# A nanobody against a mycobacterial C40 family peptidase

The target is a C40 family peptidase from Mycobacterium, possibly a single domain of it: YRWGAAGPDAFDCSGLVVWAYAQIGTALPHSSQALARGGQPIARANLEPGDVVVYYRAATHVGLYSGDGMVIHASTPGRPVVEVPIDAAGPYNQARRY

The starting binder is a nanobody of 118 residues: QVQLVQSGGGLVQAGGSLRLSCAASVRNLEDYVSGWYRQAPGKQRELVADIYLNDYPYYADSGKGRFTISRDNAKNTVYLQMNRLKPEDTAVYYCHALNPEYGGPDAWGQGTQVTVSS

Backbone model:
């Protein structure tokens, strides 16, 4: 199983987060702004795999921290899910733990 | 609207190289995720490579190890260097750019033909 090979039909950004947490029985809102307001705020230095990373001042994009300074995210529907360095997905705003 | 103007491309023999260019109308292309798709006759458009913020590249398996994506922020231009070309690389190549903040539709270039003869 490869995130980038999951196909172009997989997710938008918050949809990936919602899908991932549904796999462990947790229902989250399909909205990057709503994700930015829930859970526990996490300092960037304390990020752990599974934390939701929020980008842009208006919280318009999210991804999942995967460890070692990397984030898994989907840019738009029809594009692959990719793992990139945390600052390559957009300007860092904040992080949330659910 | 962001406009993308492509150049480069053409006919090349197998094993050869080409460099595609895509100049953008915006001053801050470094804030965009941009890159290249291709479409061969009778096939769906497929991703070739993206360049993320901080010049972080992503390559689809078809070009990994042979293609290099780069960006010149002073010129607002993204490049695809294609080496060791194969006939299977024959396609129309389209550059693209995502809006900042991932909102709204992608911008696409006009397309350029790459033909690799055996």

Numbering runs sequentially along each chain and follows no antibody scheme. All structures and outcomes here are computed, and none has been confirmed by experiment.

On the target, the site includes a loop carrying Ser75, Thr76, Arg79 and Pro80, a strand from Val82 to Pro85, and a short helix from Asp87 to Ala89. Target Tyr56, Thr60, His61 and His73 also belong to it.

The binder's CDR2 covers the strand and helix with Tyr52, Leu53, Tyr56 and Tyr58, while Glu101 and Tyr102 of CDR3 reach toward target Tyr56. Binder Tyr37, His96, Leu98 and Asp106 gather around target Arg79. Each step edits the binder and is compared with the current lead, initially the starting design.

## The CDR loops near target Ala88 and His61

Q: What happens in step 1, when CDR2 asparagine 54 goes to glutamine?

A: Predicted affinity falls sharply, and the edit is dropped. Asn54 only grazes target Asp87 and Ala88, yet the variant cannot be placed reliably on the target. Such light contacts do not explain the loss; perhaps asparagine supports a loop shape that glutamine does not.

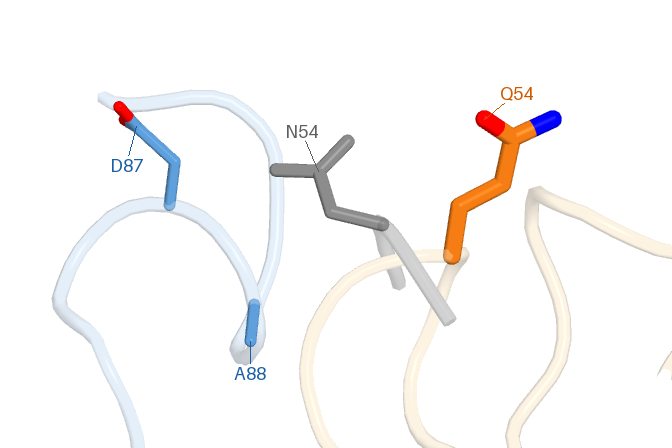
Asparagine 54 to glutamine, overlaid on the earlier pose near target Asp87 and Ala88, with the old side chain gray, the new one orange and target residues blue. Dashes in these pictures mark polar contacts in a single prediction; the text follows the consensus of the predictions, so the two can differ.

Q: Step 2 changes valine 33 to tyrosine in CDR1. How does the interface respond?

A: The modelled interface improves greatly, and this becomes the current lead. Val33 has no lasting contact. Tyr33 lies against target His73, Ser75 and Ala89, and hydrogen-bonds to His61 and the Ala89 backbone. A long ring with a polar tip seems to span a gap that valine leaves open.

Binder Asp106 also gains a hydrogen bond to target Thr76. Binder Leu98, Glu101 and Tyr102 lose packing against target Arg79, Thr60 and Tyr56, respectively.

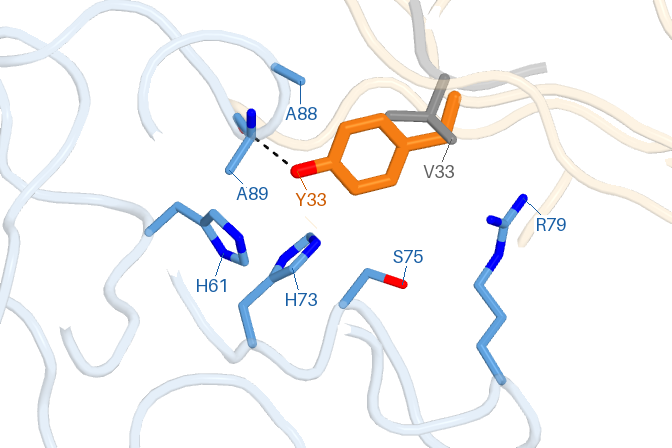
Valine 33 to tyrosine, with target His61, His73, Ser75 and Ala89.

Q: What does proline 100 to leucine do in CDR3, in step 3?

A: Predicted affinity is essentially unchanged, so the lead stays. Pro100 merely brushes the target, whereas Leu100 rests against target Tyr56, His61 and Ser75 and hydrogen-bonds to Thr60 through its backbone. Binder Asp50 gains packing on target Arg79. However, binder Glu101 loses its backbone bond to Thr60, and Asp106 lets go of target Thr76 and Arg79. Gains and losses plausibly cancel.

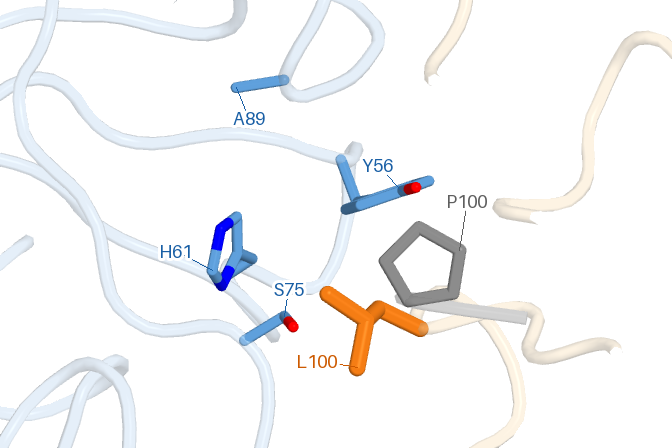
Proline 100 to leucine, with target Tyr56, His61, Ser75 and Ala89.

## Binder positions 33 and 53 at the target helix

Q: Step 4 pairs tyrosine 33 to tryptophan with leucine 53 to arginine. What follows?

A: The pair is strongly disfavored by the calculation. No dependable pose remains to replace the contacts of Tyr33, or those of Leu53 with target Ala88 and Gly90. Tryptophan lacks the hydroxyl, and arginine brings charge to a nonpolar contact, but their effects cannot be separated.

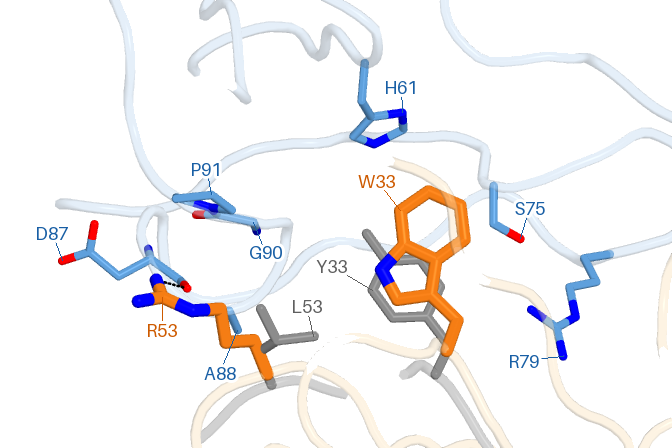
Tyrosine 33 to tryptophan and leucine 53 to arginine, with target His61, Ser75, Ala88 and Gly90.

Q: And leucine 53 to valine, in step 5?

A: This variant is predicted to bind far more weakly. Val53 keeps the backbone-to-backbone hydrogen bond with target Ala88 and still touches Ala88 and Gly90. Only neighboring binder Tyr52 loses a contact, with target His73. The shorter, beta-branched side chain may seat the loop differently, though the contacts hardly account for so large a fall.

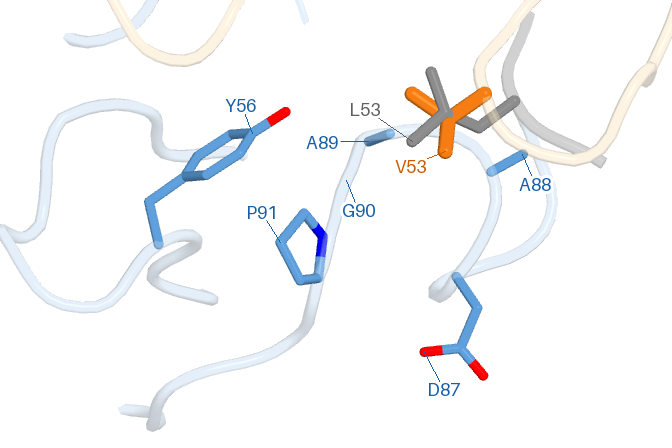
Leucine 53 to valine, with target Asp87, Ala88, Gly90 and Pro91.

Q: How does leucine 53 to proline fare in step 6?

A: The modelled interface deteriorates severely, leaving no trustworthy pose. Proline has no backbone amide hydrogen and restricts the chain's geometry, so it may disrupt Leu53's backbone pairing with target Ala88. Valine keeps that pairing and also fares poorly, so leucine's shape probably matters too.

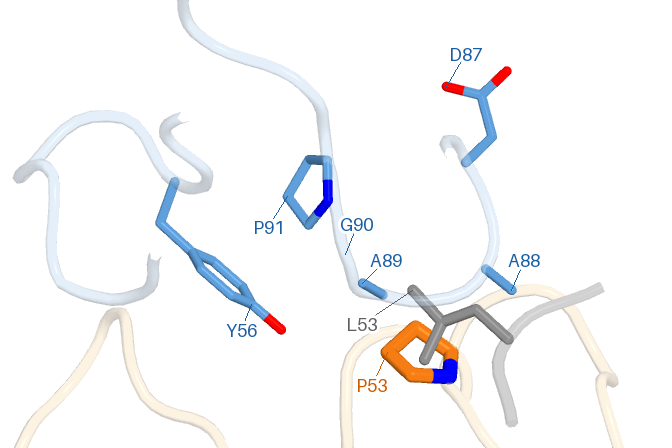
Leucine 53 to proline, with target Ala88, Ala89 and Gly90.

Q: Step 7 takes tyrosine 33 to isoleucine. What is the effect?

A: Predicted affinity drops steeply. Ile33 leans on target Arg79 and gives up tyrosine's contacts with His61, His73, Ser75 and Ala89. Binder Glu101 regains packing on target Thr60, while Asp106 loses its bond to target Thr76. Hydrophobic character alone appears insufficient without tyrosine's reach and hydroxyl.

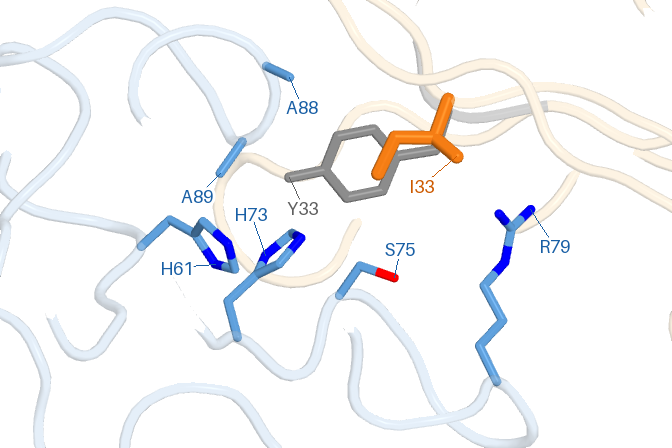
Tyrosine 33 to isoleucine, with target His61, His73, Arg79 and Ala89.

## The target's Val82 to Pro85 strand and adjoining loop

Q: What comes of step 8, CDR1 serine 34 to tyrosine together with CDR2 tyrosine 56 to leucine?

A: The combination is predicted to impair binding greatly, and its placement becomes uncertain. Ser34 has no stable target contact, while binder Tyr56 covers target Val84, Pro85 and Ala88. Added bulk at 34 or the missing ring at 56 could be responsible; this step cannot tell which.

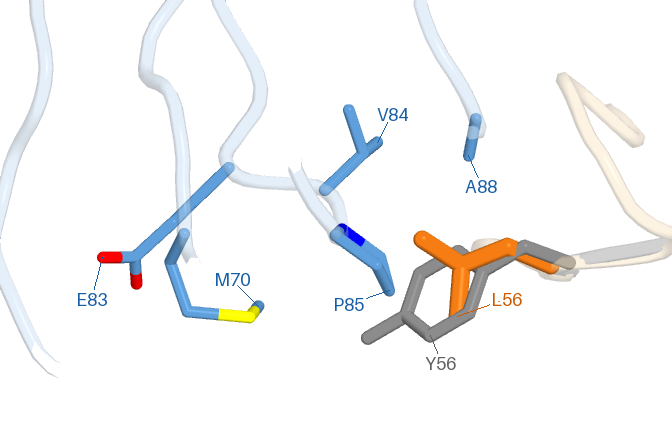
Tyrosine 56 to leucine, overlaid on the earlier pose beside target Val84, Pro85 and Ala88.

Q: Step 9 lengthens two acids, aspartate 50 to glutamate in CDR2 and aspartate 106 to glutamate in CDR3. What changes?

A: The design is predicted to bind about as tightly as the current lead, which is retained. Glu50 preserves Asp50's salt bridge with target Arg79. Glu106 keeps the hydrogen bond to target Thr76 but loses its own bridge to Arg79. This polar region seems to tolerate some rearrangement.

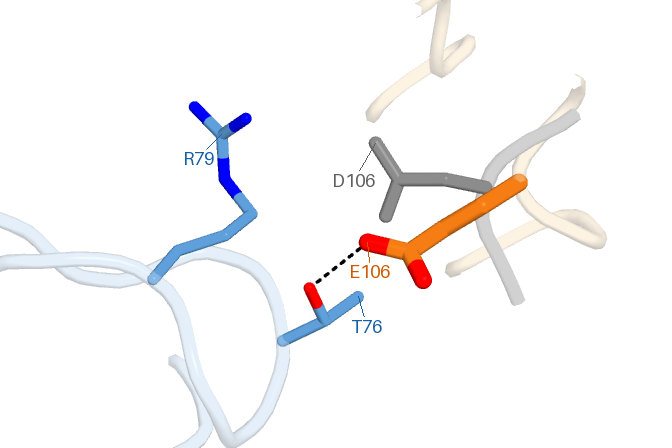
Aspartate 106 to glutamate, with target Thr76 and Arg79.

Q: What about step 10, tyrosine 33 to valine with aspartate 106 to proline?

A: The calculation heavily disfavors it. Val33 only skims target Arg79 in place of tyrosine's contacts, and Pro106 holds neither Thr76 nor Arg79. Step 2 suggests that valine alone could explain a large fall, so proline's share is unknown.

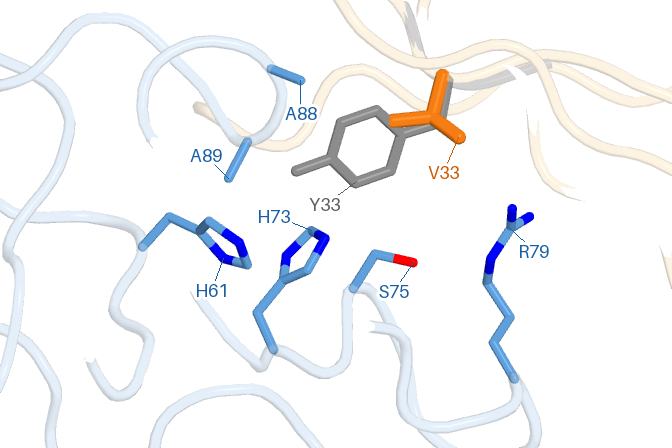
Tyrosine 33 to valine, with target His61, Ser75, Arg79 and Ala89.

Q: In step 11, CDR2 tyrosine 52 goes to tryptophan. How does that turn out?

A: Predicted affinity falls a long way, and no reliable pose emerges. Tyr52 nestles against target His73, Val82, Val84 and Ala88. With neighbors so close, there may be no room for the wider indole ring.

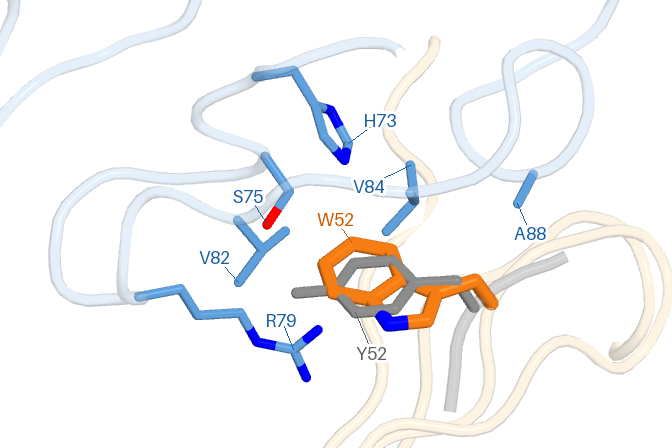
Tyrosine 52 to tryptophan, with target His73, Val82, Val84 and Ala88.

Q: What does binder tyrosine 56 to asparagine do in step 12?

A: It is predicted to impair binding severely, with no settled placement on the target. Target Val84, Pro85 and Ala88 form a nonpolar patch, which a small polar amide probably covers much less well than a broad ring.

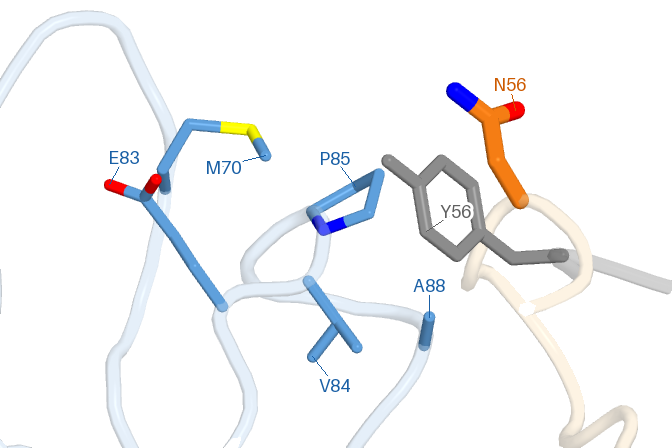
Tyrosine 56 to asparagine, overlaid on the earlier pose near target Val84, Pro85 and Ala88.

## Around target Arg79

Q: Step 13 introduces a charge, tyrosine 33 to glutamate. What results?

A: The modelled interface deteriorates sharply. Glu33 lies against target Arg79, forms a salt bridge with it and hydrogen-bonds to Ser75, but abandons His61, His73 and Ala89. Binder Glu101 loses its bond to target Thr60, and Asp106 loses target Thr76 and Arg79. The new charge pair apparently cannot replace what the ring provides.

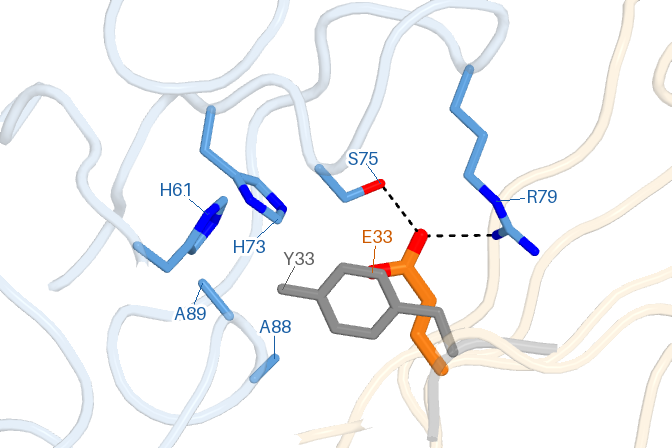
Tyrosine 33 to glutamate, with target His61, Ser75, Arg79 and Ala89.

Q: How does step 14 fare, with aspartate 50 to glutamine and CDR3 histidine 96 to threonine?

A: Predicted affinity rises, and both edits enter the current lead. Gln50 exchanges the salt bridge with target Arg79 for a hydrogen bond, while Thr96 hydrogen-bonds to Arg79 as histidine does. Binder Leu98 packs against Arg79 again, and Asp106 loses its bond to target Thr76. The arginine may sit more comfortably among these neutral partners, but neither edit can be credited alone.

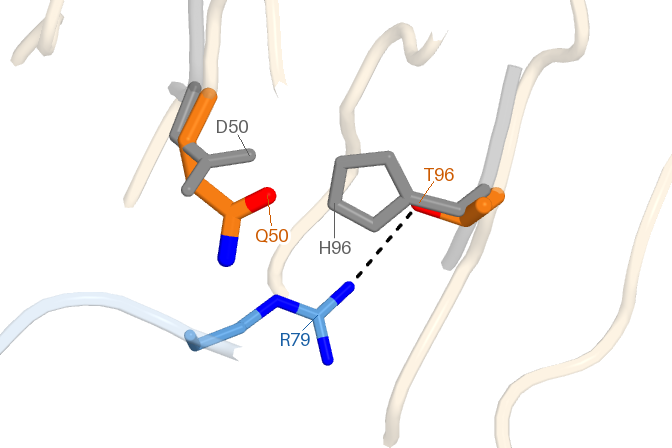
Aspartate 50 to glutamine and histidine 96 to threonine, with target Arg79.

Q: With Gln50 and Thr96 in place, what does tyrosine 33 to valine do in step 15?

A: The variant is predicted to bind much more weakly. Val33 barely reaches target Arg79, the contacts with His61, His73, Ser75 and Ala89 vanish, and binder Tyr52 slips off target Ala88. Tyr33 thus matters in this background too, perhaps partly by steadying CDR2.

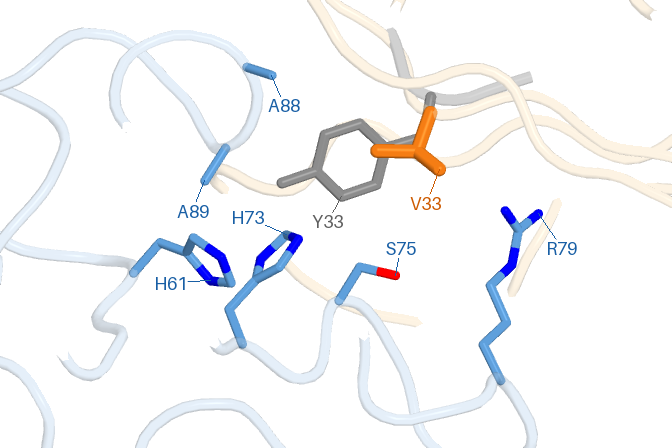
Tyrosine 33 to valine, with target His61, His73, Ser75 and Arg79.

## Tyr56 of the target and Tyr56 of the binder

Q: Step 16 applies proline 100 to leucine to the current lead. What happens?

A: The edit is favored by the calculation and carried forward. As in step 3, Leu100 turns proline's glancing contacts into packing against target Tyr56, His61 and Ser75, with a backbone hydrogen bond to Thr60. This time binder Glu101 keeps its bond to Thr60 and Asp106 its salt bridge to target Arg79; only binder Leu98's contact with target Thr76 goes. Gln50 and Thr96 seem to let leucine settle in at less cost.

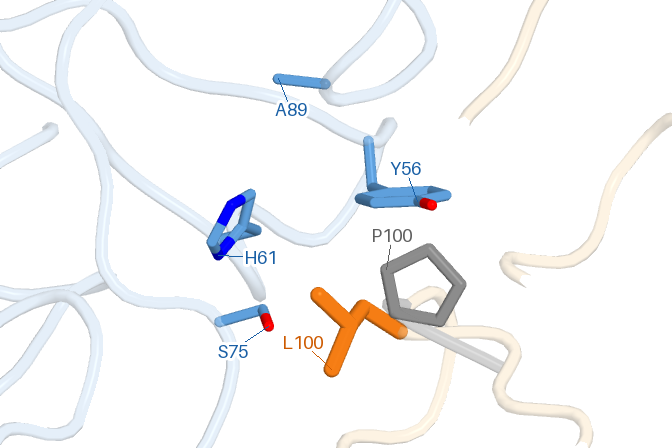
Proline 100 to leucine, with target Tyr56, His61 and Ser75.

Q: What does binder tyrosine 56 to leucine do on its own, in step 17?

A: Predicted affinity falls steeply. Leu56 still touches target Val84, Pro85 and Ala88, but binder Tyr52 loses Val84. Leucine may reach the same partners without matching a flat ring's fit or its support for Tyr52.

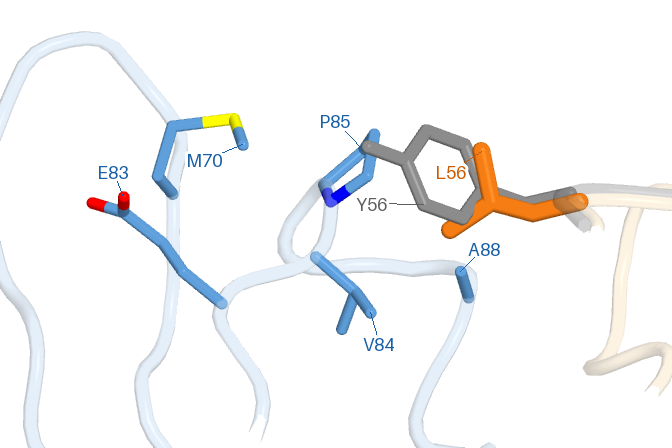
Tyrosine 56 to leucine, with target Val84, Pro85 and Ala88.

Q: And binder tyrosine 56 to glutamate, in step 18?

A: This is strongly disfavored by the calculation, and the pose becomes unreliable. A carboxylate is likely a poor substitute for the ring on nonpolar target Val84, Pro85 and Ala88. Since leucine and asparagine also fare poorly, the missing ring probably matters beyond any effect of charge.

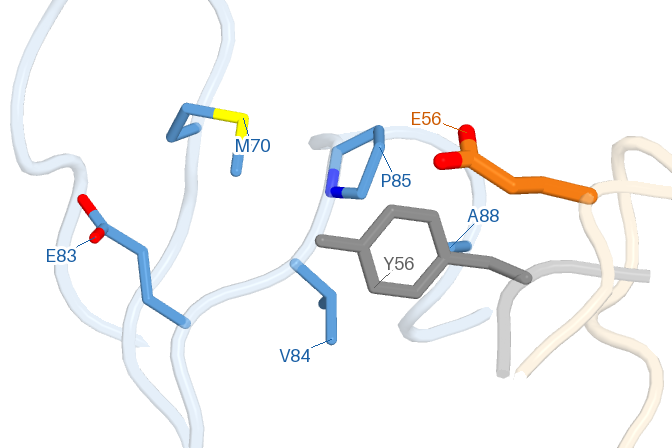
Tyrosine 56 to glutamate, overlaid on the earlier pose beside target Glu83, Val84, Pro85 and Ala88.

## What this target wants from a binder

The best design comes from step 16 and carries valine 33 to tyrosine, aspartate 50 to glutamine, histidine 96 to threonine and proline 100 to leucine. It has a confidently modelled interface and is predicted to bind far more tightly than the start.

Its sequence is: QVQLVQSGGGLVQAGGSLRLSCAASVRNLEDYYSGWYRQAPGKQRELVAQIYLNDYPYYADSGKGRFTISRDNAKNTVYLQMNRLKPEDTAVYYCTALNLEYGGPDAWGQGTQVTVSS

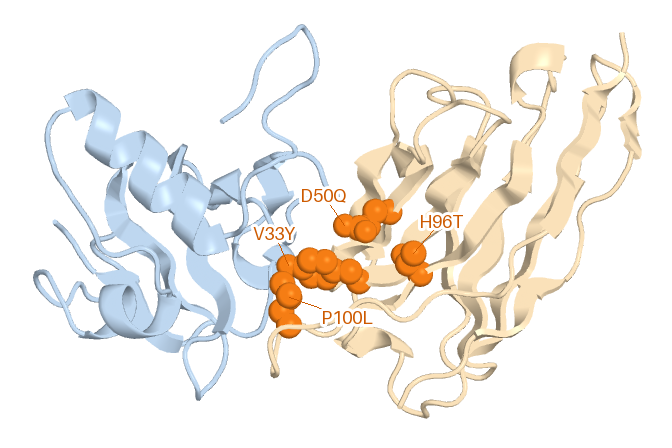
The whole final complex, with the target pale blue, the binder pale orange and side chains that differ from the start as orange spheres.

The predictions favor tyrosine at binder position 33, packing against target His73, Ser75 and Ala89 and hydrogen-bonding to the Ala89 backbone. They favor keeping CDR2's Tyr52, Leu53 and Tyr56 over the target's nonpolar strand and helix, along with Asn54. Binder Leu47 and Tyr58 both touch target Pro80, but are untested.

Around target Arg79, the calculation prefers neutral, hydrogen-bonding Gln50 and Thr96 as a pair, alongside Leu98's packing and Asp106's salt bridge. With that pair present, it also favors leucine at binder position 100, against target Tyr56 and His61.

The predictions argue against shorter or acidic side chains at binder positions 33 and 56, tryptophan at 52, valine or proline at 53, and glutamine at 54. Even conservative edits in that stretch of CDR2 carry a large predicted cost, and a new contact is best judged together with the contacts it displaces.